A phenylalanine ends the chain of the target, a bacterial YbaB/EbfC family DNA-binding protein, and its ring lies at the tip of a short nonpolar tail beside a helical surface.

Target sequence: MAGIFDTLKQLSELRKQAAQFQKLLLNKIVEVSSPGNEIKIKVNGKMEILNLEFSPEVLKPEKKEYLERLFIKTWANAQKEVEKLIRKEIKMQLPNIPF

Starting antibody Fv: VH: EVQLVQSGAEVKKPGASVKVSCKASGYTFTDYWMHWVRQAPGQGLEWIGGIYPKNGKTFYRRKFQGRVTMTADTSTSTVYMELSSLRSEDTAVYYCARQHDDSPFALGYWGQGTLVTVSS VL: DVQVTQSPSSLSASVGDRVTITCRSSQSLLGVPPHLLLSWYLHKPGKAPQLLIYEGSSLESGVPDRFSGSGSGTDFTLTISSLQPEDFATYYCQQPDLGTSTFGQGTKVEIK

This is the structural model for those sequences.
Amino acid sequence: MAGIFDTLKQLSELRKQAAQFQKLLLNKIVEVSSPGNEIKIKVNGKMEILNLEFSPEVLKPEKKEYLERLFIKTWANAQKEVEKLIRKEIKMQLPNIPF
Amino acid sequence: EVQLVQSGAEVKKPGASVKVSCKASGYTFTDYWMHWVRQAPGQGLEWIGGIYPKNGKTFYRRKFQGRVTMTADTSTSTVYMELSSLRSEDTAVYYCARQHDDSPFALGYWGQGTLVTVSS
Amino acid sequence: DVQVTQSPSSLSASVGDRVTITCRSSQSLLGVPPHLLLSWYLHKPGKAPQLLIYEGSSLESGVPDRFSGSGSGTDFTLTISSLQPEDFATYYCQQPDLGTSTFGQGTKVEIK
Repeated sequence: MAGIFDTLKQLSELRKQAAQFQKLLLNKIVEVSSPGNEIKIKVNGKMEILNLEFSPEVLKPEKKEYLERLFIKTWANAQKEVEKLIRKEIKMQLPNIPF
Repeated sequence: EVQLVQSGAEVKKPGASVKVSCKASGYTFTDYWMHWVRQAPGQGLEWIGGIYPKNGKTFYRRKFQGRVTMTADTSTSTVYMELSSLRSEDTAVYYCARQHDDSPFALGYWGQGTLVTVSS
Repeated sequence: DVQVTQSPSSLSASVGDRVTITCRSSQSLLGVPPHLLLSWYLHKPGKAPQLLIYEGSSLESGVPDRFSGSGSGTDFTLTISSLQPEDFATYYCQQPDLGTSTFGQGTKVEIK
């Protein structure tokens, strides 16, 4: 009985910590811009794009392939910045989260 | 340099308990989780649990809950794993392993292993 | 518990061969991308396991660069670009989650 009760309490604490950590990630925001601010991507710690801006200079038919390449590069950079943020948050939470 | 030195081999009978030690050096003992991993003959690696020495917080794989106890002695920089109600399938090499310096999810440093043999 | 499946269980190869081993992870309670969690280990009988790759693709200090890790989503690969005599061993992937950790069942790499 005591072992089962302790197990259930431990699981409850872990789920609470997981929910709090996921909420923390949702509230962490990264904004990444391409050179010259032709693309801006705003993304949260869960890798959800919150806002995407293109300058008028890249919204021309002749710039289609350039815009496609620039977006792929800018998004890759945004993902790297979010991963750095996630590592930092995990390290800050380490004493309270068993890994 | 980080070193983890484990206690020597043990031979036990079914129903007994074993307590394996892991003495740590070369880092701040209280800053890292210490894990225990075992390998039974012909089997893969199996995670048992972990302890955070700063506050003694422990987590155990469900399979071992109720049979395993992990403790830490900060004065000697030593962690202990005690496994009770031993069965023949608990025969394995037991390793302590410390978190990686840069990634809390990886096991970067390992003890030499302790063979525990359970036989009638 | 987290499920981690690894394939193949064993393979035979010659020195100089390119070897790939795959690992399928599962979603984390933390909601982080699985590649931030996943690590690879080498294990030889009578020796302690050795970390090779952490966070999916980061090479551990002192590990030869013939080892590389890659993956997306929940599918991960350990690659040995040119197998050396010392690389005959059993390889494990590992994924922790909050309050637990799971190793794959292992891949034994044997000399052909």

Numbering is sequential along each chain. Antibody residues are marked heavy-chain or light-chain; unmarked residues belong to the target. All structures and binding outcomes here are computed estimates that await experimental testing. Each candidate is built on, and compared with, the running best, initially the starting design.

## Candidate 1

Q: Is predicted binding stronger or weaker with heavy-chain Trp33Tyr?

A: Neither; about equal. Tryptophan rests against Pro98, while tyrosine also reaches Leu94 and Phe99 and hydrogen-bonds to the Leu94 backbone. Heavy-chain Phe59 loses Gln10, perhaps offsetting these gains. The substitution is dropped.

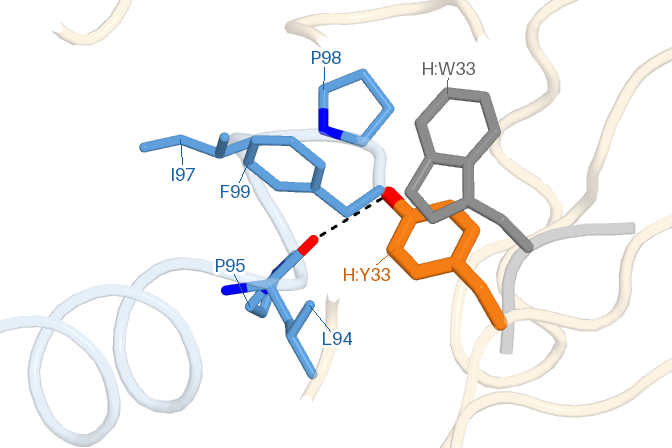
Heavy-chain Trp33Tyr near Leu94, Pro98 and Phe99, with the old side chain gray, the new orange and target residues blue. Dashes in these pictures mark polar contacts in a single prediction; some don't hold up in repeat predictions, and the text doesn't count them.

## Candidate 2

Q: Does heavy-chain Pro104Ile retain, exceed or fall short of the running best's modelled binding?

A: Retains it. Proline only grazes Ile90, Leu94 and Phe99; isoleucine settles against Ile90, Lys91 and Phe99. Contacts elsewhere come and go, possibly cancelling out, and proline stays.

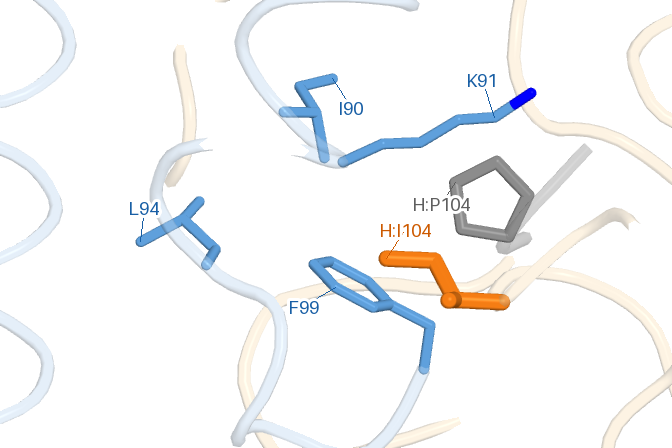
Heavy-chain Pro104Ile near Ile90, Lys91, Leu94 and Phe99.

## Candidate 3

Q: What does heavy-chain Phe59Thr do to predicted affinity?

A: Leaves it about the same. The ring touches Gln10, Leu14 and Pro98, whereas threonine keeps only Pro98. The lost packing may matter little, or new contacts with the tail may compensate. Phenylalanine stays.

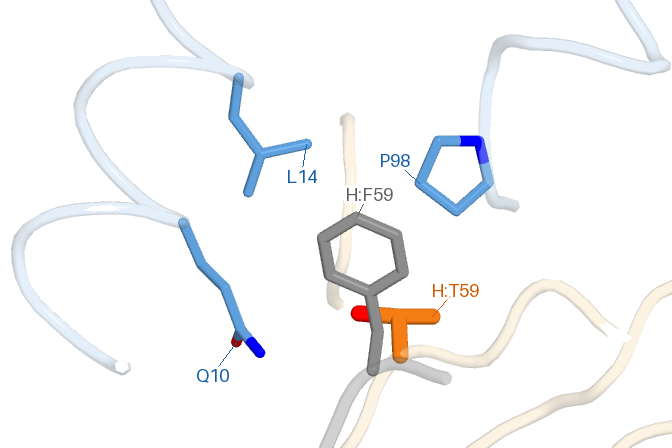
Heavy-chain Phe59Thr near Gln10, Leu14 and Pro98.

## Candidate 4

Q: Up, down or flat: computed binding after light-chain Leu29Tyr, Leu36Ser and Gly99Tyr?

A: Far down, so all are discarded. The original residues supply, respectively, a backbone hydrogen bond to Gln22, packing against Glu83 and Ile86, and a backbone pairing with Pro98. The candidate cannot be placed reliably on the target, so contacts cannot identify the culprit.

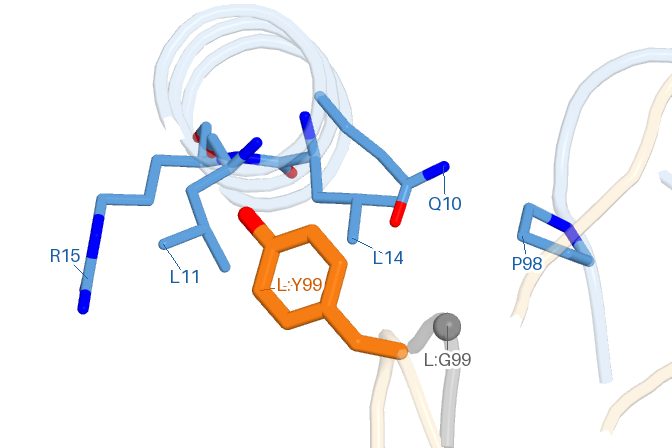
Light-chain Gly99Tyr, overlaid on the earlier pose, near Leu14 and Pro98.

## Candidate 5

Q: Do heavy-chain Trp33Leu and light-chain Leu36Asp make predicted binding stronger or weaker?

A: Much weaker, and neither is kept. No trustworthy complex emerges. Aspartate would put negative charge where leucine met Ile86 and the acidic Glu83, a plausible penalty, though removing the tryptophan beside Pro98 may also hurt.

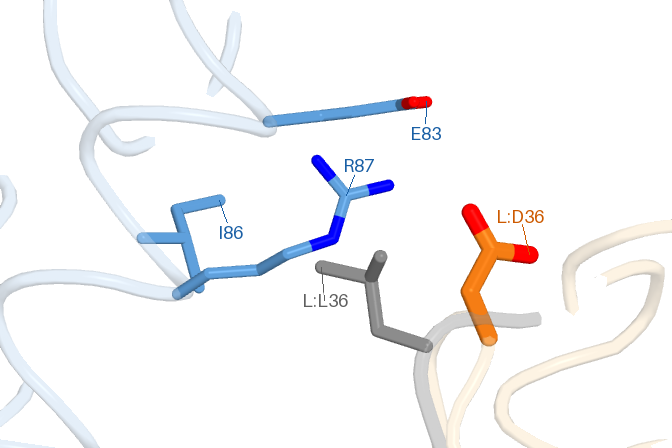
Light-chain Leu36Asp, overlaid on the earlier pose, near Glu83, Ile86 and Arg87.

## Candidate 6

Q: With heavy-chain Thr58Asn and Pro104Arg, does modelled binding match, exceed or trail the running best?

A: Roughly matches it. Asparagine preserves threonine's backbone hydrogen bond to Gln10, which needs no particular side chain. Arginine trades proline's glancing contacts for a hydrogen bond to the Ile97 backbone. Neither carries forward.

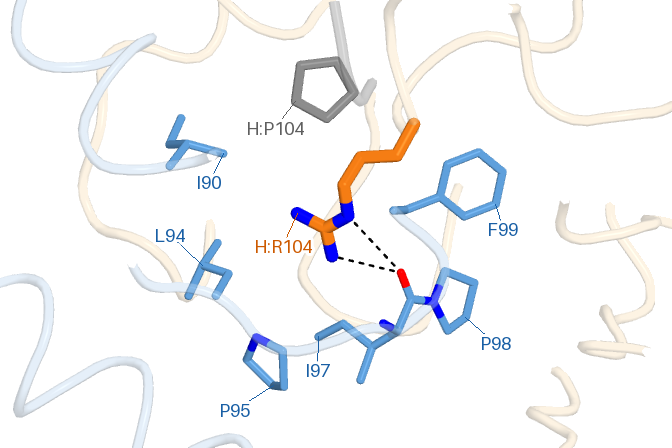
Heavy-chain Pro104Arg near Ile90, Leu94, Ile97 and Phe99.

## Candidate 7

Q: How does light-chain Val32Phe affect expected affinity?

A: Reduces it, so valine stays. Valine sits against Ile86, but the ring meets Phe21 and Ile90 instead. Light-chain Leu30 loses Phe21 and takes over the Gln22 hydrogen bond from light-chain Leu29, suggesting that the bulk displaces the loop.

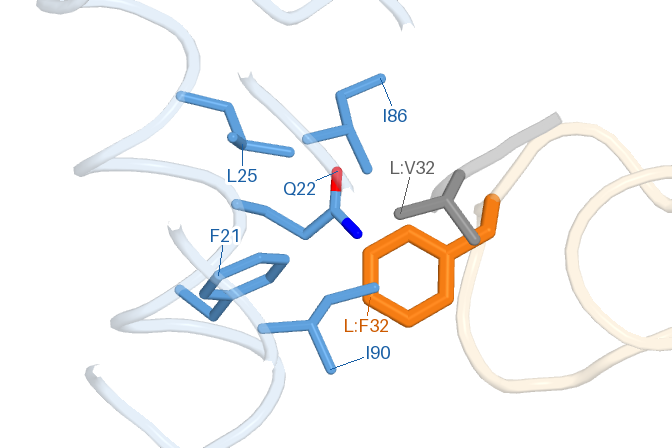
Light-chain Val32Phe near Phe21, Gln22, Ile86 and Ile90.

## Candidate 8

Q: Is predicted binding up, down or flat after light-chain Val32Gly?

A: Sharply down, and glycine is rejected. There is no dependable bound structure, but losing the side chain presumably uncovers Ile86 and loosens the loop. Taken with the phenylalanine result, this suggests that an intermediate size fits.

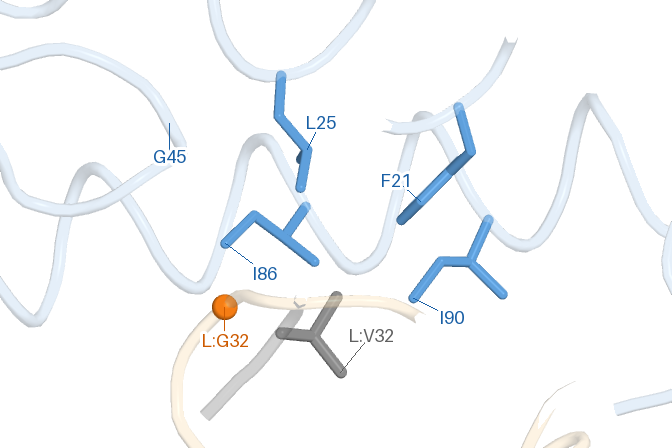
Light-chain Val32Gly near Phe21, Leu25, Ile86 and Ile90.

## Candidate 9

Q: Which describes computed binding with light-chain Pro96Arg: stronger or weaker?

A: Stronger, making this the running best. Proline has no consistent target contact; arginine lies against Phe99 and hydrogen-bonds to its backbone. A long, positive donor plausibly suits the chain's end. Heavy-chain Trp33, Tyr52 and Asn55 also gain contacts along Leu94 and Pro95.

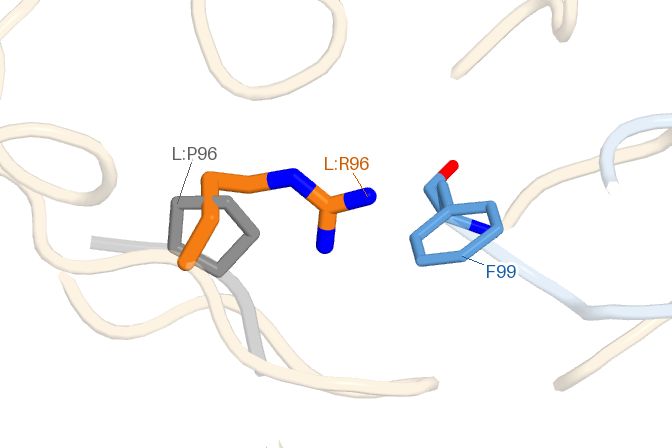
Light-chain Pro96Arg beside Phe99.

## Candidate 10

Q: Does heavy-chain Asn55Phe retain, exceed or fall short of the running best's predicted binding?

A: Retains it. A hydrogen bond to the Pro95 backbone gives way to packing against that proline, while heavy-chain Tyr52 loses Leu94. The exchange appears even, and asparagine stays.

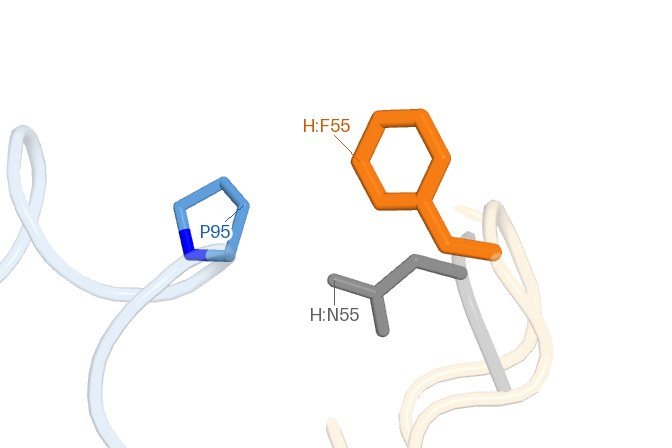
Heavy-chain Asn55Phe beside Pro95.

## Candidate 11

Q: What do light-chain Leu29Arg and Gly99Asn do to modelled affinity?

A: Reduce it, and both are dropped. Their backbone hydrogen bonds to Gln22 and Pro98 survive, and asparagine adds contact with Leu14, so the contacts leave this decline unexplained.

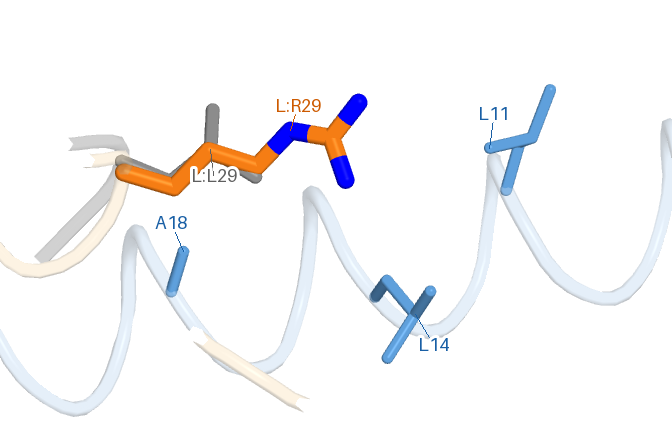
Light-chain Leu29Arg near Leu11, Leu14 and Ala18.

## Candidate 12

Q: Up, down or flat: expected binding after heavy-chain Pro104Ile with light-chain Val32Ile and Leu98Ile?

A: Up, and all three join the running best. Heavy-chain Ile104 extends proline's Ile90 contact to Lys91, Leu94 and Phe99. Light-chain Ile32 still meets Ile86, while light-chain Ile98 keeps Leu14, Gln17, Ala18 and Ile97 but releases Pro98 and Phe99. Branched nonpolar side chains seem to suit these largely hydrophobic patches, but none earns sole credit; the heavy-chain substitution alone is neutral in the starting design.

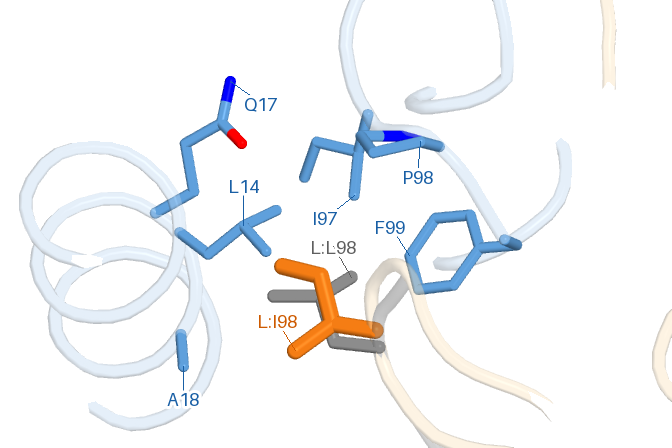
Light-chain Leu98Ile near Leu14, Gln17, Ala18 and Ile97.

## Candidate 13

Q: Is predicted binding stronger or weaker with heavy-chain Ile104Glu and light-chain Gly99Leu?

A: Far weaker, so neither stays. Glutamate keeps Ile90 and Lys91 but loses Leu94 and Phe99, nonpolar partners ill suited to a carboxylate. Leucine touches Leu14 but forfeits glycine's backbone pairing with Pro98. Either loss could be responsible.

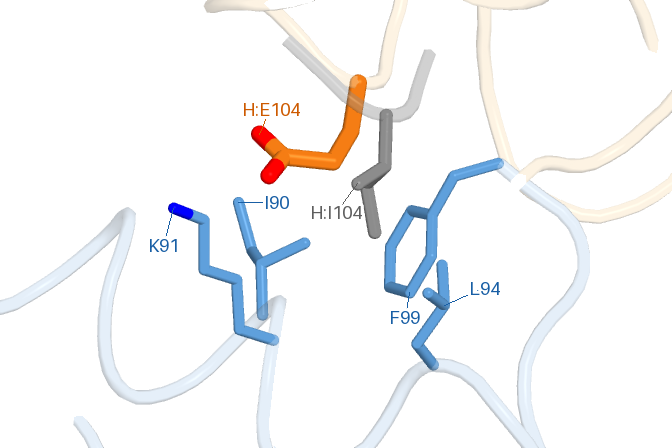
Heavy-chain Ile104Glu near Ile90, Lys91, Leu94 and Phe99.

## Candidate 14

Q: With heavy-chain Asp102Gln and light-chain Ile32Phe, does computed binding match, exceed or trail the running best?

A: Trails it badly, and both are discarded. Glutamine, like aspartate, only brushes Arg87, although a charge attraction may be lost. Phenylalanine keeps Ile86 and adds Phe21, Leu25 and Ile90, yet light-chain Leu30 again loses Phe21. As in candidate 7, extra contact may reflect crowding.

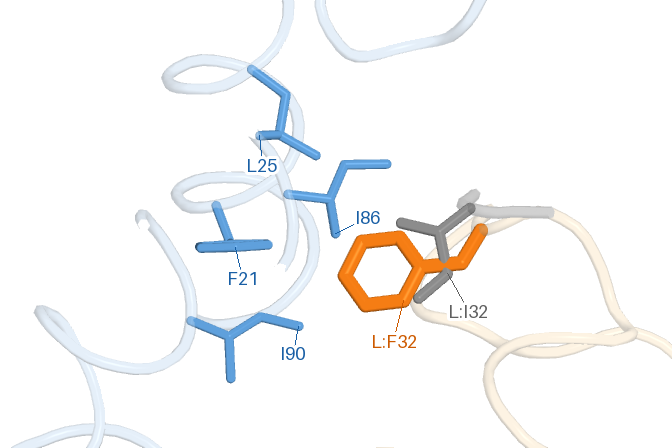
Light-chain Ile32Phe near Phe21, Leu25, Ile86 and Ile90.

## Candidate 15

Q: How do light-chain Ile32Val, Arg96Val and Ile98Leu affect predicted affinity?

A: They lower it, and none is kept. Light-chain Val32 still meets Ile86, but light-chain Leu98 lacks the Gln17 contact, and light-chain Val96 cannot replace arginine's hydrogen bond to Phe99. Heavy-chain contacts with Leu94 also disappear. This fits a useful role for arginine without isolating it.

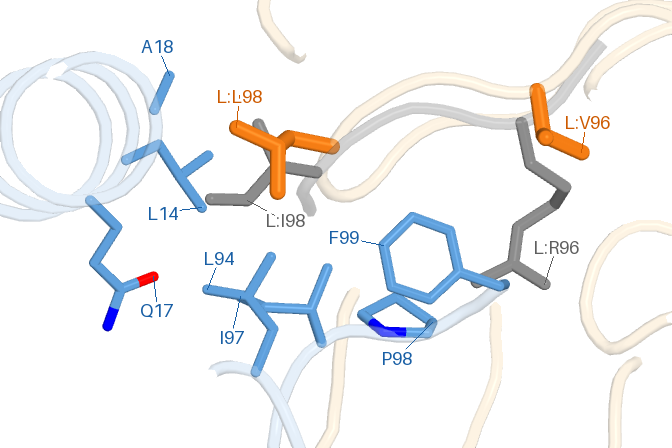
Light-chain Ile98Leu and Arg96Val near Leu14, Gln17, Ile97 and Phe99.

## Candidate 16

Q: Is modelled binding up, down or flat after light-chain Leu29Asp and Ile98Val?

A: Down, so the running best stands. Aspartate preserves the backbone bond to Gln22. Valine, shorter than isoleucine, touches Ile97 and Pro98 but loses Leu14, Gln17 and Ala18. That lost reach may be the cause, as may aspartate's charge.

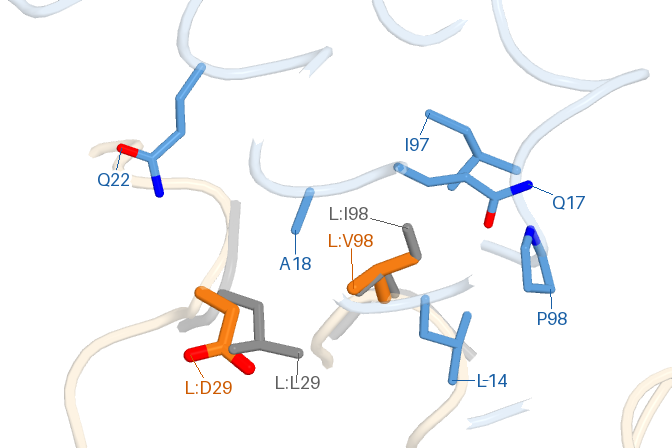
Light-chain Ile98Val and Leu29Asp near Leu14, Ala18, Gln22 and Ile97.

## Candidate 17

Q: Does heavy-chain Phe59Ser make expected binding stronger or weaker?

A: Neither; about equal, and phenylalanine stays. Serine gives up Gln10 and Leu14 and scarcely reaches Pro98. Like threonine earlier, it suggests that this ring contributes little despite its contacts.

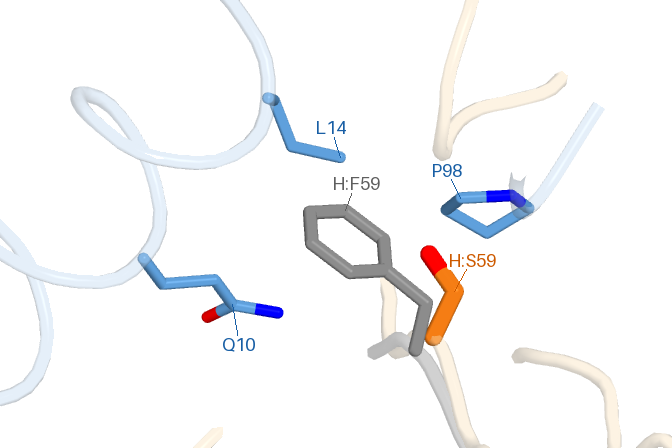
Heavy-chain Phe59Ser near Gln10, Leu14 and Pro98.

## Candidate 18

Q: What do heavy-chain Trp33Lys and Leu107Phe do to predicted affinity?

A: Raise it, and both are kept. Lysine preserves tryptophan's hydrogen bond to the Leu94 backbone, adds another to the Ile97 backbone, and leans on Leu94 instead of Pro98, which light-chain Ile98 now touches. A flexible amine may suit these carbonyls. Heavy-chain position 107 has no persistent target contact before or after, but could help indirectly, so the credit belongs to the pair.

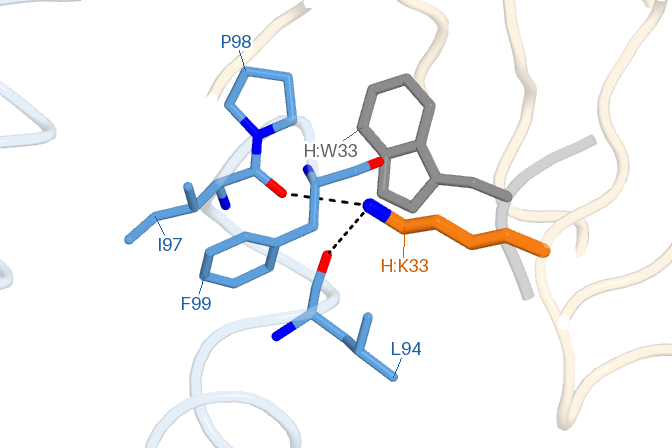
Heavy-chain Trp33Lys near Leu94, Ile97, Pro98 and Phe99.

## The resulting design

Candidate 18 is the overall best, with predicted binding far better than the starting design's. It carries heavy-chain Trp33Lys, Pro104Ile and Leu107Phe, plus light-chain Val32Ile, Pro96Arg and Leu98Ile, and its interface is modelled with confidence.

Final sequence: VH: EVQLVQSGAEVKKPGASVKVSCKASGYTFTDYKMHWVRQAPGQGLEWIGGIYPKNGKTFYRRKFQGRVTMTADTSTSTVYMELSSLRSEDTAVYYCARQHDDSIFAFGYWGQGTLVTVSS VL: DVQVTQSPSSLSASVGDRVTITCRSSQSLLGIPPHLLLSWYLHKPGKAPQLLIYEGSSLESGVPDRFSGSGSGTDFTLTISSLQPEDFATYYCQQRDIGTSTFGQGTKVEIK

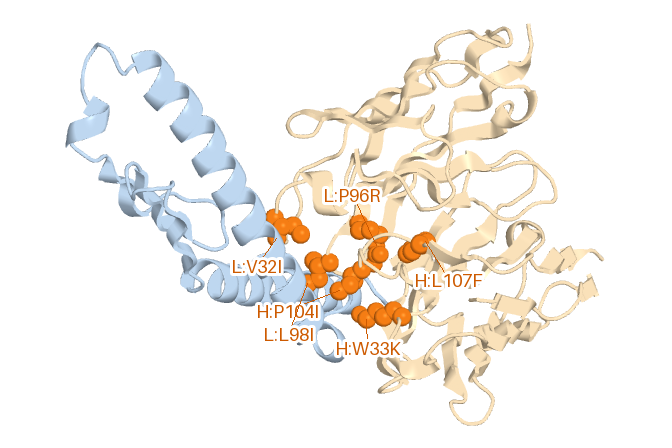
The whole final complex, with the target pale blue, the binder pale orange and substituted side chains as orange spheres.

## What this target wants

The predictions favor hydrogen bonds to the target's backbone from Leu94 to Phe99. Light-chain Arg96 has the clearest support, heavy-chain Lys33 is favored together with heavy-chain Phe107, and light-chain Gly99 pairs with Pro98.

Around these bonds, they favor medium-sized nonpolar side chains: isoleucine at heavy-chain 104 against Ile90 and Leu94, at light-chain 32 against Ile86, and at light-chain 98 between Leu14 and Ile97. Heavy-chain Phe105 and light-chain Leu30 flank Phe99, and light-chain Glu55 forms a salt bridge with Arg87, although no candidate varies them. Heavy-chain positions 55, 58 and 59 tolerate the substitutions tried.

The predictions argue against glycine or phenylalanine at light-chain 32. With less certainty, because the substitutions come in groups, they also discourage acidic residues at heavy-chain 104 or light-chain 36, valine at light-chain 96 or 98, and replacing light-chain Leu29 or Gly99.